# A helical minibinder against RsfS

The binding site on the Pediococcus ribosomal silencing factor RsfS mixes aromatic and aliphatic side chains with acidic and basic ones. A binder has to cover the greasy surface without leaving nearby polar groups short of partners or water.

Target sequence: MNNEEKLELIVKAADSKRAENTVVLNVREISTLADYFIITSADSNRQVGAIADEILEKAKENNLEIRRIEGQRAAEWILIDLGDIVINVFQSDQRKYYNLEKLWSQADAVETTDWITE

Starting binder: SQEEIELENPMNYARMLAREVLGAADHISQEIYEENVEIIRDLIREIRAFGRERAEEVLEEVEELLEKVKEKIEEKAAQ

Modelled complex:
Amino acid sequence: MNNEEKLELIVKAADSKRAENTVVLNVREISTLADYFIITSADSNRQVGAIADEILEKAKENNLEIRRIEGQRAAEWILIDLGDIVINVFQSDQRKYYNLEKLWSQADAVETTDWITE
Amino acid sequence: SQEEIELENPMNYARMLAREVLGAADHISQEIYEENVEIIRDLIREIRAFGRERAEEVLEEVEELLEKVKEKIEEKAAQ
Repeated sequence: MNNEEKLELIVKAADSKRAENTVVLNVREISTLADYFIITSADSNRQVGAIADEILEKAKENNLEIRRIEGQRAAEWILIDLGDIVINVFQSDQRKYYNLEKLWSQADAVETTDWITE
Repeated sequence: SQEEIELENPMNYARMLAREVLGAADHISQEIYEENVEIIRDLIREIRAFGRERAEEVLEEVEELLEKVKEKIEEKAAQ
């Protein structure tokens, strides 16, 4: 799968569990850690966990390597590292507190409207 | 257990945020750097309050990451 196909897969997986405010950032030119960051959120820790579980399930079904998962137990801020793509699933208050979007404010946003059925 | 999860949260978040700030260091303002370092310092204080040997390895890693960030920011400011 190319990166666009992976981004679509992940965004749709999150959307299927009603993730809110999903943002995709192209960090290829400003980070050595990944090419894309995906940031999404939900109001409850249970829903955060469900979003992460769906992303992981879809990644496994499509033979994507999962390099690292952090924070899954508490489900306040879950990081899923797929190599070129890193996904951050936040509980809504934690998203506001850590504000990774401000940290990466120079990244170009990738358009996701066709992938979200809102 | 719930207690183990509570102990691991600040350790996980300190490492996660420190890595994010290091990755962004070439492209962030002094203000954004200082805001994020303060959050990491708050997490470090929580980790130290646990008084656990396991936490020392995480603290060493986080402090090393913060030192690398500081070096990048100072290099940028000197240019």

All structures and binding outcomes here are computational predictions, with no measurement behind them. Each variant is built on the baseline, the best design so far, and compared with it.

## Helix 1 and the following loop

Binder V21 rests against target L103. The mutation V21→T is predicted to impair binding severely, and no reliable pose emerges. Threonine is about the same size, so the likely cost is a hydroxyl in a nonpolar setting.

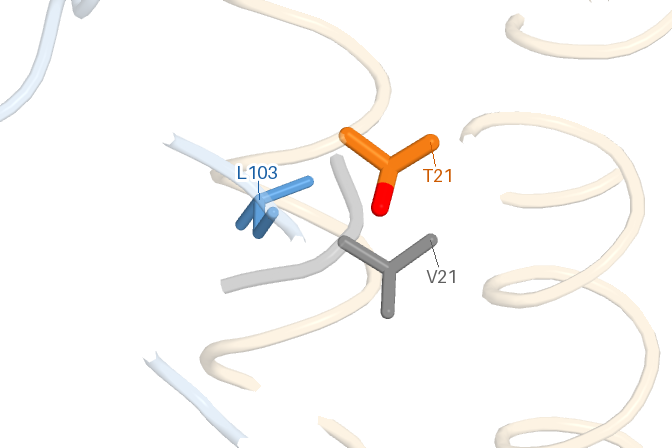
V21→T beside target L103, with the old side chain gray, the new one orange and target residues blue. Dashes in these pictures mark polar contacts in a single prediction; only those that persist from model to model count as bonds in the text.

E8→S removes the binder glutamate that pairs with target R73. Predicted binding is essentially unchanged. S8 finds no lasting partner and binder I5 leaves target A74, suggesting that these contacts are dispensable here. The baseline keeps E8.

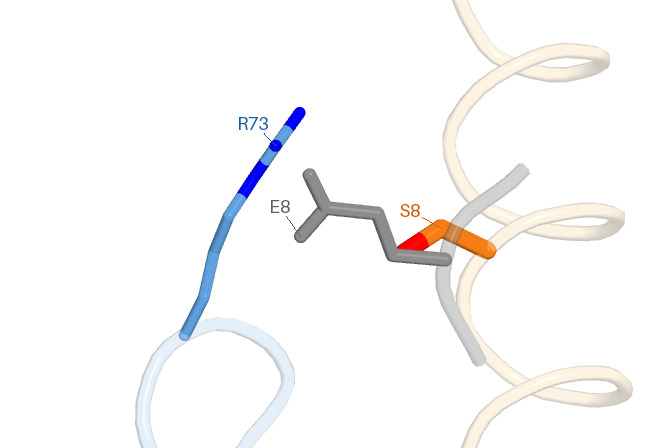
E8→S with target R73.

In the binder's loop, I28 also leans on target L103. I28→H underperforms badly in silico, with no dependable pose. A flat, polar ring probably cannot replace isoleucine's hydrocarbon contact.

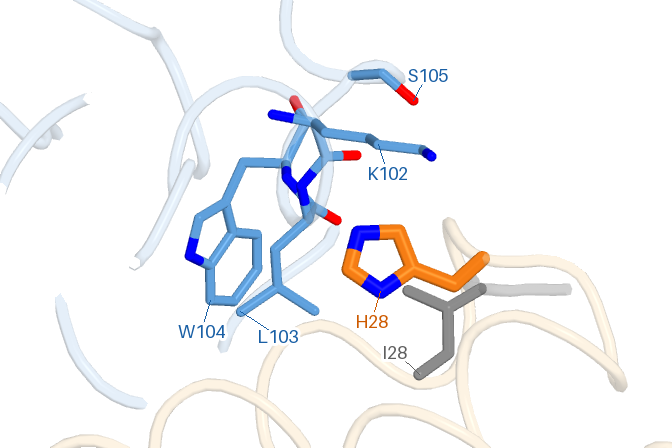
I28→H overlaid on the earlier pose, with target K102, L103, W104 and S105.

The next variant combines R19→S, removing a positive charge near target R68, with I28→L at the L103 contact. It is predicted to impair binding greatly, and its placement is uncertain. Position 28 may need isoleucine's particular shape, but the loss of R19 could equally be responsible.

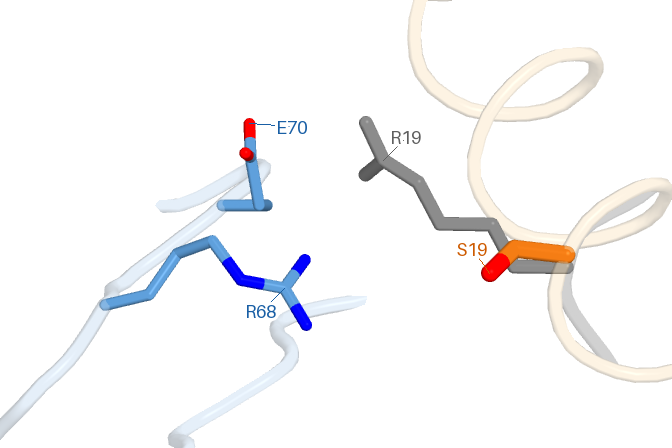
R19→S overlaid on the earlier pose, with target R68 and E70.

## Helix 1 opposite W77 and Y98

Binder M16 lies against target E70 and W77. With M16→F, the design falls far behind in silico and has no trustworthy pose. A rigid ring may fit poorly where a flexible chain can adapt.

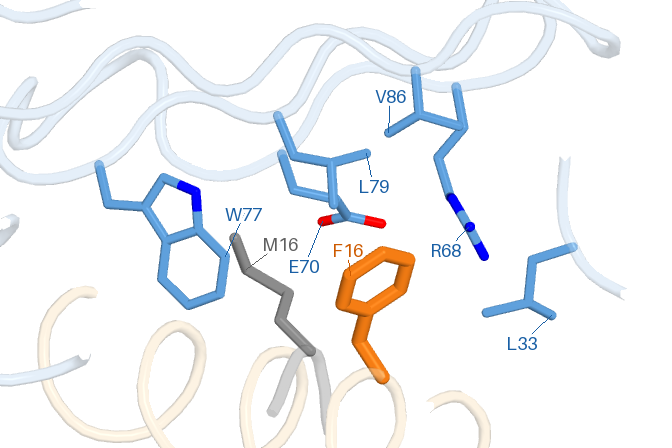
M16→F among target L33, R68, E70, W77, L79 and V86.

M16→R changes the same contact with E70 and W77, and is predicted to improve binding. R16 forms a salt bridge with E70, hydrogen-bonds to the backbone of E70 and W77, and lies against both and L79. Its flexible stem and charged tip seem to suit this mixed surface, although binder I5 and E20 lose touch with target A74 and L100, respectively. This becomes the baseline.

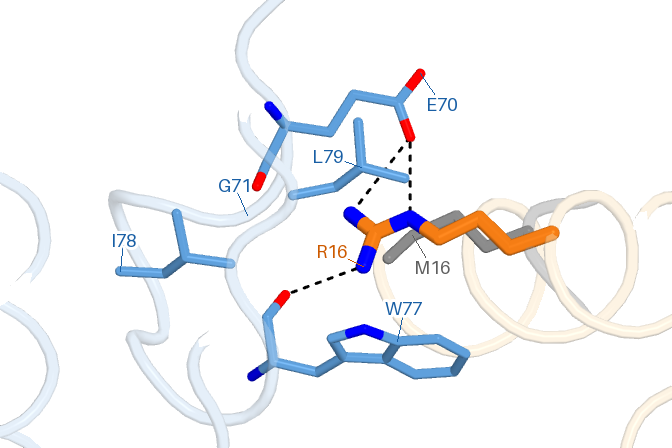
M16→R with target E70, G71, W77, I78 and L79.

L17→F enlarges a binder residue that touches target Y98. The variant underperforms in silico. F17 reaches W77 and L100 as well as Y98, but R16 loses its hydrogen bond to the E70 backbone, so the ring may disturb its neighbors.

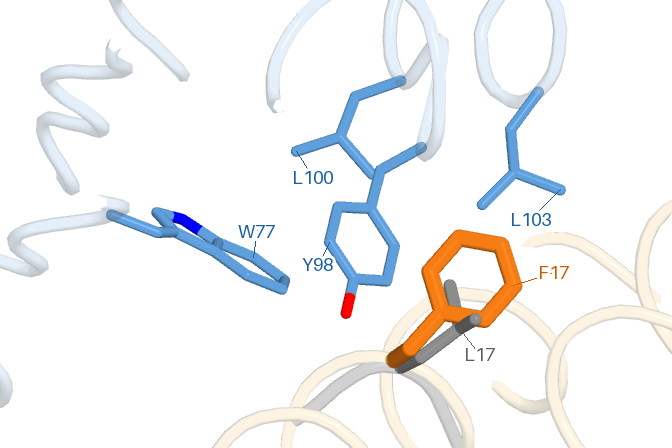
L17→F with target W77, Y98, L100 and L103.

## Helix 2 and the preceding loop

Binder E35 forms a salt bridge with target K102. E35→Y is predicted to impair binding. The tyrosine hydrogen-bonds to the backbone of target Y97, apparently a poor exchange for the charge pair.

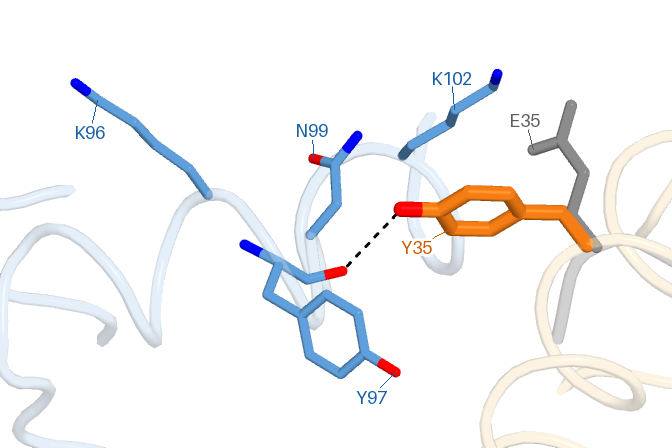
E35→Y with target K96, Y97, N99 and K102.

H27→Y and D42→E come together. Binder H27 touches target I30 and makes a backbone hydrogen bond with Q106, while D42 only grazes Y97. The pair underperforms heavily in silico. Y27 retains the histidine's contacts and E42 hydrogen-bonds to Y97, but the binder shifts position. These contacts do not explain the loss.

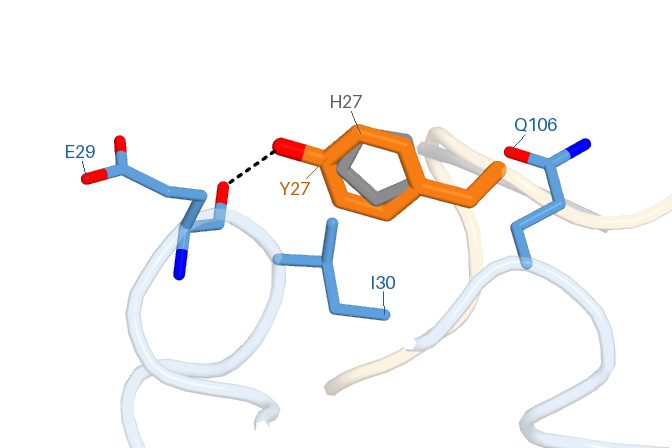
H27→Y with target E29, I30 and Q106.

E35→R reverses the binder charge facing target K102. Predicted binding deteriorates sharply, and no convincing pose remains. Repulsion probably replaces attraction.

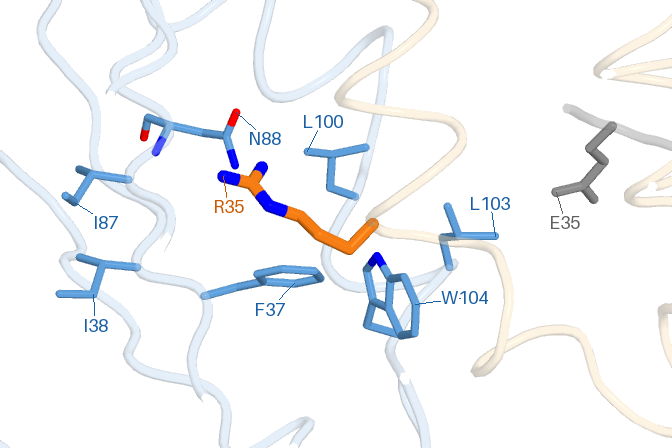
E35→R overlaid on the earlier pose, with target F37, I38, I87, N88, L100, L103 and W104.

Binder L43 just brushes target Y98. L43→F is predicted to impair binding drastically, leaving the pose unresolved. The ring may crowd the interface or the binder's own helices.

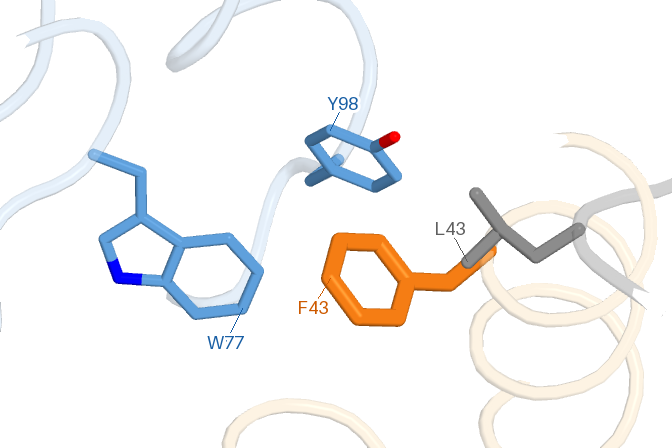
L43→F with target W77 and Y98.

D42→E is now made alone, lengthening the binder residue at the edge of target Y97. It greatly underperforms in silico, without a reliable pose. This mutation could therefore account for the earlier loss alongside H27→Y, though such a faint contact does not explain the sensitivity.

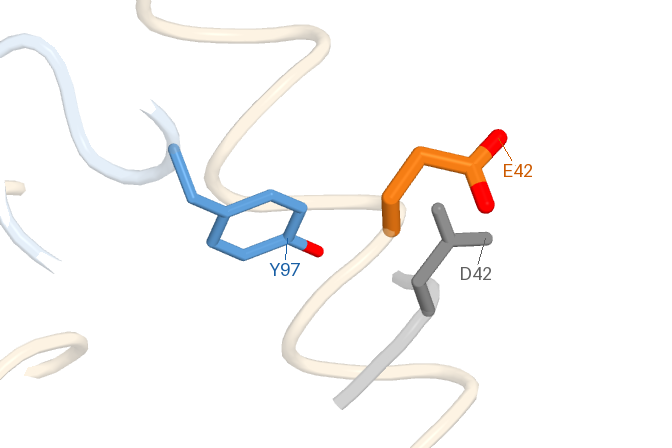
D42→E with target Y97.

## Helix 1 and its flanking contacts

Y13→S and E20→I are introduced together. Binder Y13 starts out against target W77 and Y98 with a hydrogen bond to E76, and E20 hydrogen-bonds to W104. The variant outperforms the baseline in silico and replaces it.

I20 nestles among target L33, W77, L100, L103 and W104. S13 still touches W77 and Y98, and hydrogen-bonds to Y98. Binder I5 and N9 reach A74, and N9 bonds to E76. Meanwhile, R16 keeps its salt bridge but otherwise loosens from E70, and V21 leaves L103. Hydrocarbon plausibly suits this greasy patch better than carboxylate, and serine may allow closer seating, but neither mutation can be credited alone.

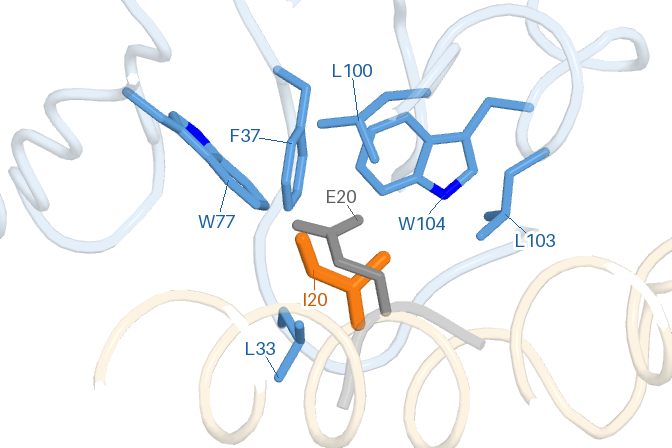
E20→I among target L33, F37, W77, L100, L103 and W104.

I5→L alters the binder's contact with target R73 and A74, while E35→I removes the acid paired with K102. Together they are predicted to impair binding substantially. L5 keeps the same partners, but I35 scarcely reaches K102, and a new salt bridge from binder E4 to R73 does not compensate. The lost K102 pairing is the likelier cause, given the other results at position 35.

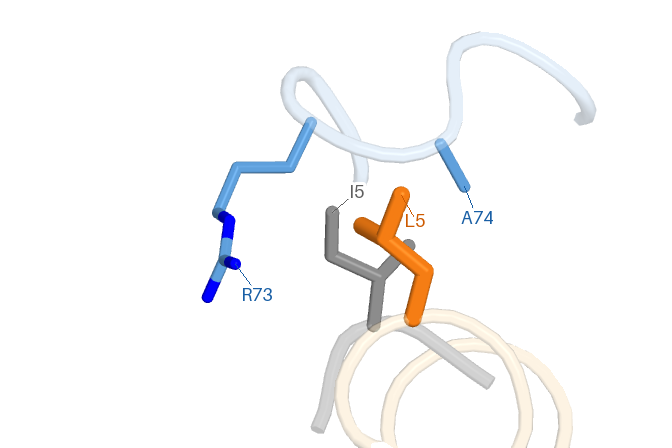
I5→L with target R73 and A74.

Next come R16→Y and D42→M. Binder R16 pairs with target E70, bonds to the W77 backbone and touches W77 and L79; D42 skims Y97. The variant trails by a wide margin in silico. Y16 keeps only the packing on W77 and L79, and M42 remains marginal. Binder N9 and I32 also lose contact with A74 and K102, respectively. A ring at 16 may again fit poorly, though M42 could contribute.

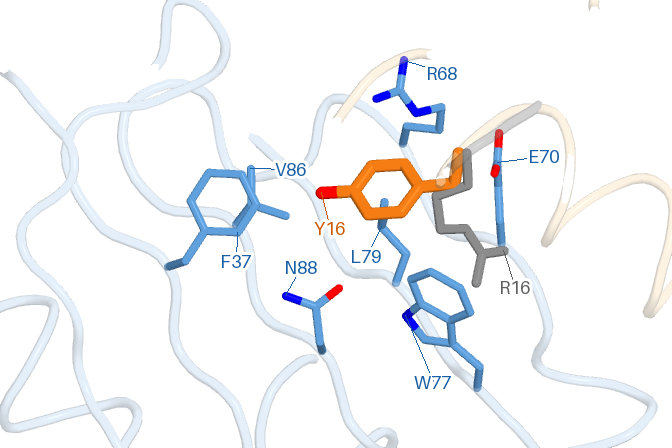
R16→Y with target F37, R68, E70, W77, L79, V86 and N88.

L17→F, at the contact with target Y98, returns in the baseline carrying S13 and I20. It is again predicted to impair binding. F17 spans W77, Y98 and L100, but S13 loses its W77 contact and Y98 hydrogen bond, and I20 leaves L103. As before, the extra bulk seems to compromise neighboring contacts.

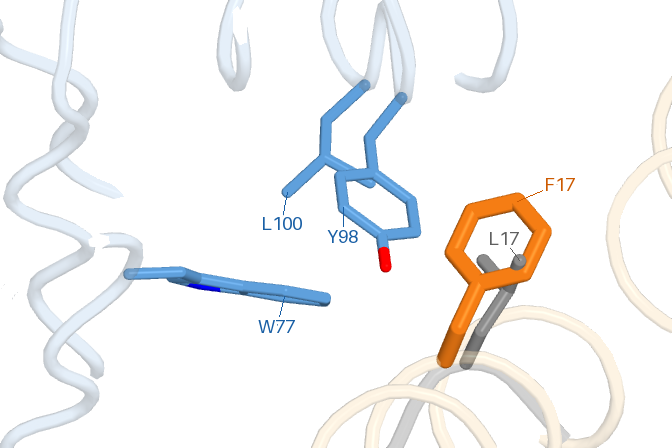
L17→F with target W77, Y98 and L100.

R16→M restores the original binder residue, giving up the salt bridge to target E70 and the bond to the W77 backbone. The variant outperforms in silico and becomes the baseline. M16 lies against E70, W77 and L79, and L17 gains W77, although I20 leaves L100. The preference at 16 apparently depends on its neighbors: arginine leads with Y13 and E20, methionine with S13 and I20.

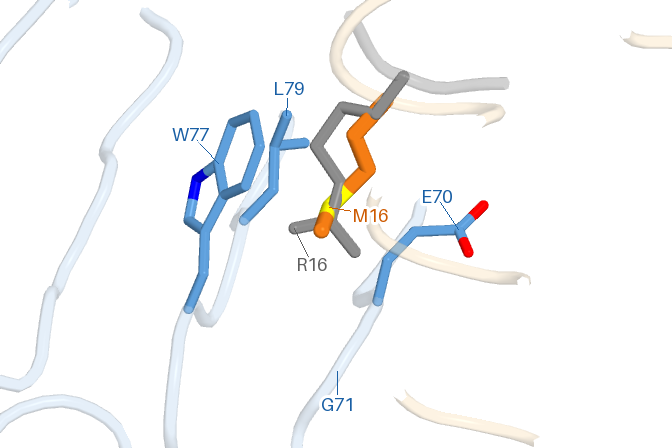
R16→M with target E70, G71, W77 and L79.

## The whole interface

This last variant is the best overall. It differs from the start only by Y13→S and E20→I, has a confidently modelled interface and is predicted to bind far better.

Final binder: SQEEIELENPMNSARMLARIVLGAADHISQEIYEENVEIIRDLIREIRAFGRERAEEVLEEVEELLEKVKEKIEEKAAQ

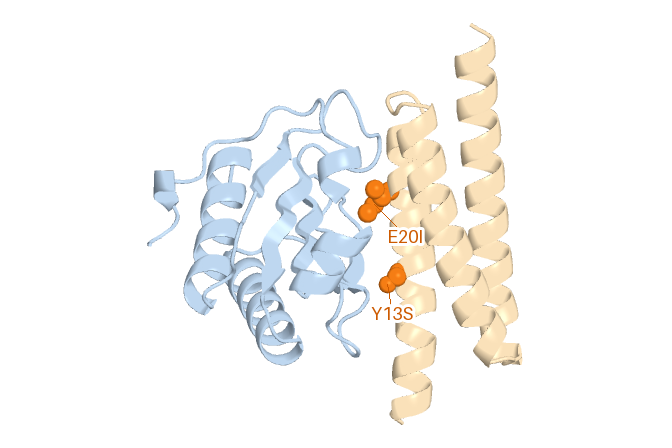
The final complex, with the target pale blue, the binder pale orange and side chains that differ from the start as orange spheres.

The predictions favor an aliphatic core on the binder. I20 meets target L33, F37, W77, L103 and W104, paired with a small polar S13 that hydrogen-bonds to Y98. Flexible M16 and moderately sized L17 cover W77. I28 and I32 cover L103, while I39 and L43 lie against Y98.

Around that core, the predictions favor an acid at binder position 35 opposite target K102, whereas the E8 salt bridge to R73 appears optional. They also favor retaining V21 and D42, despite their lack of substantial final contacts. The substitutions to avoid are aromatic rings at 16, 17 and 43, polar replacements at 21 and 28, and a positive charge at 35.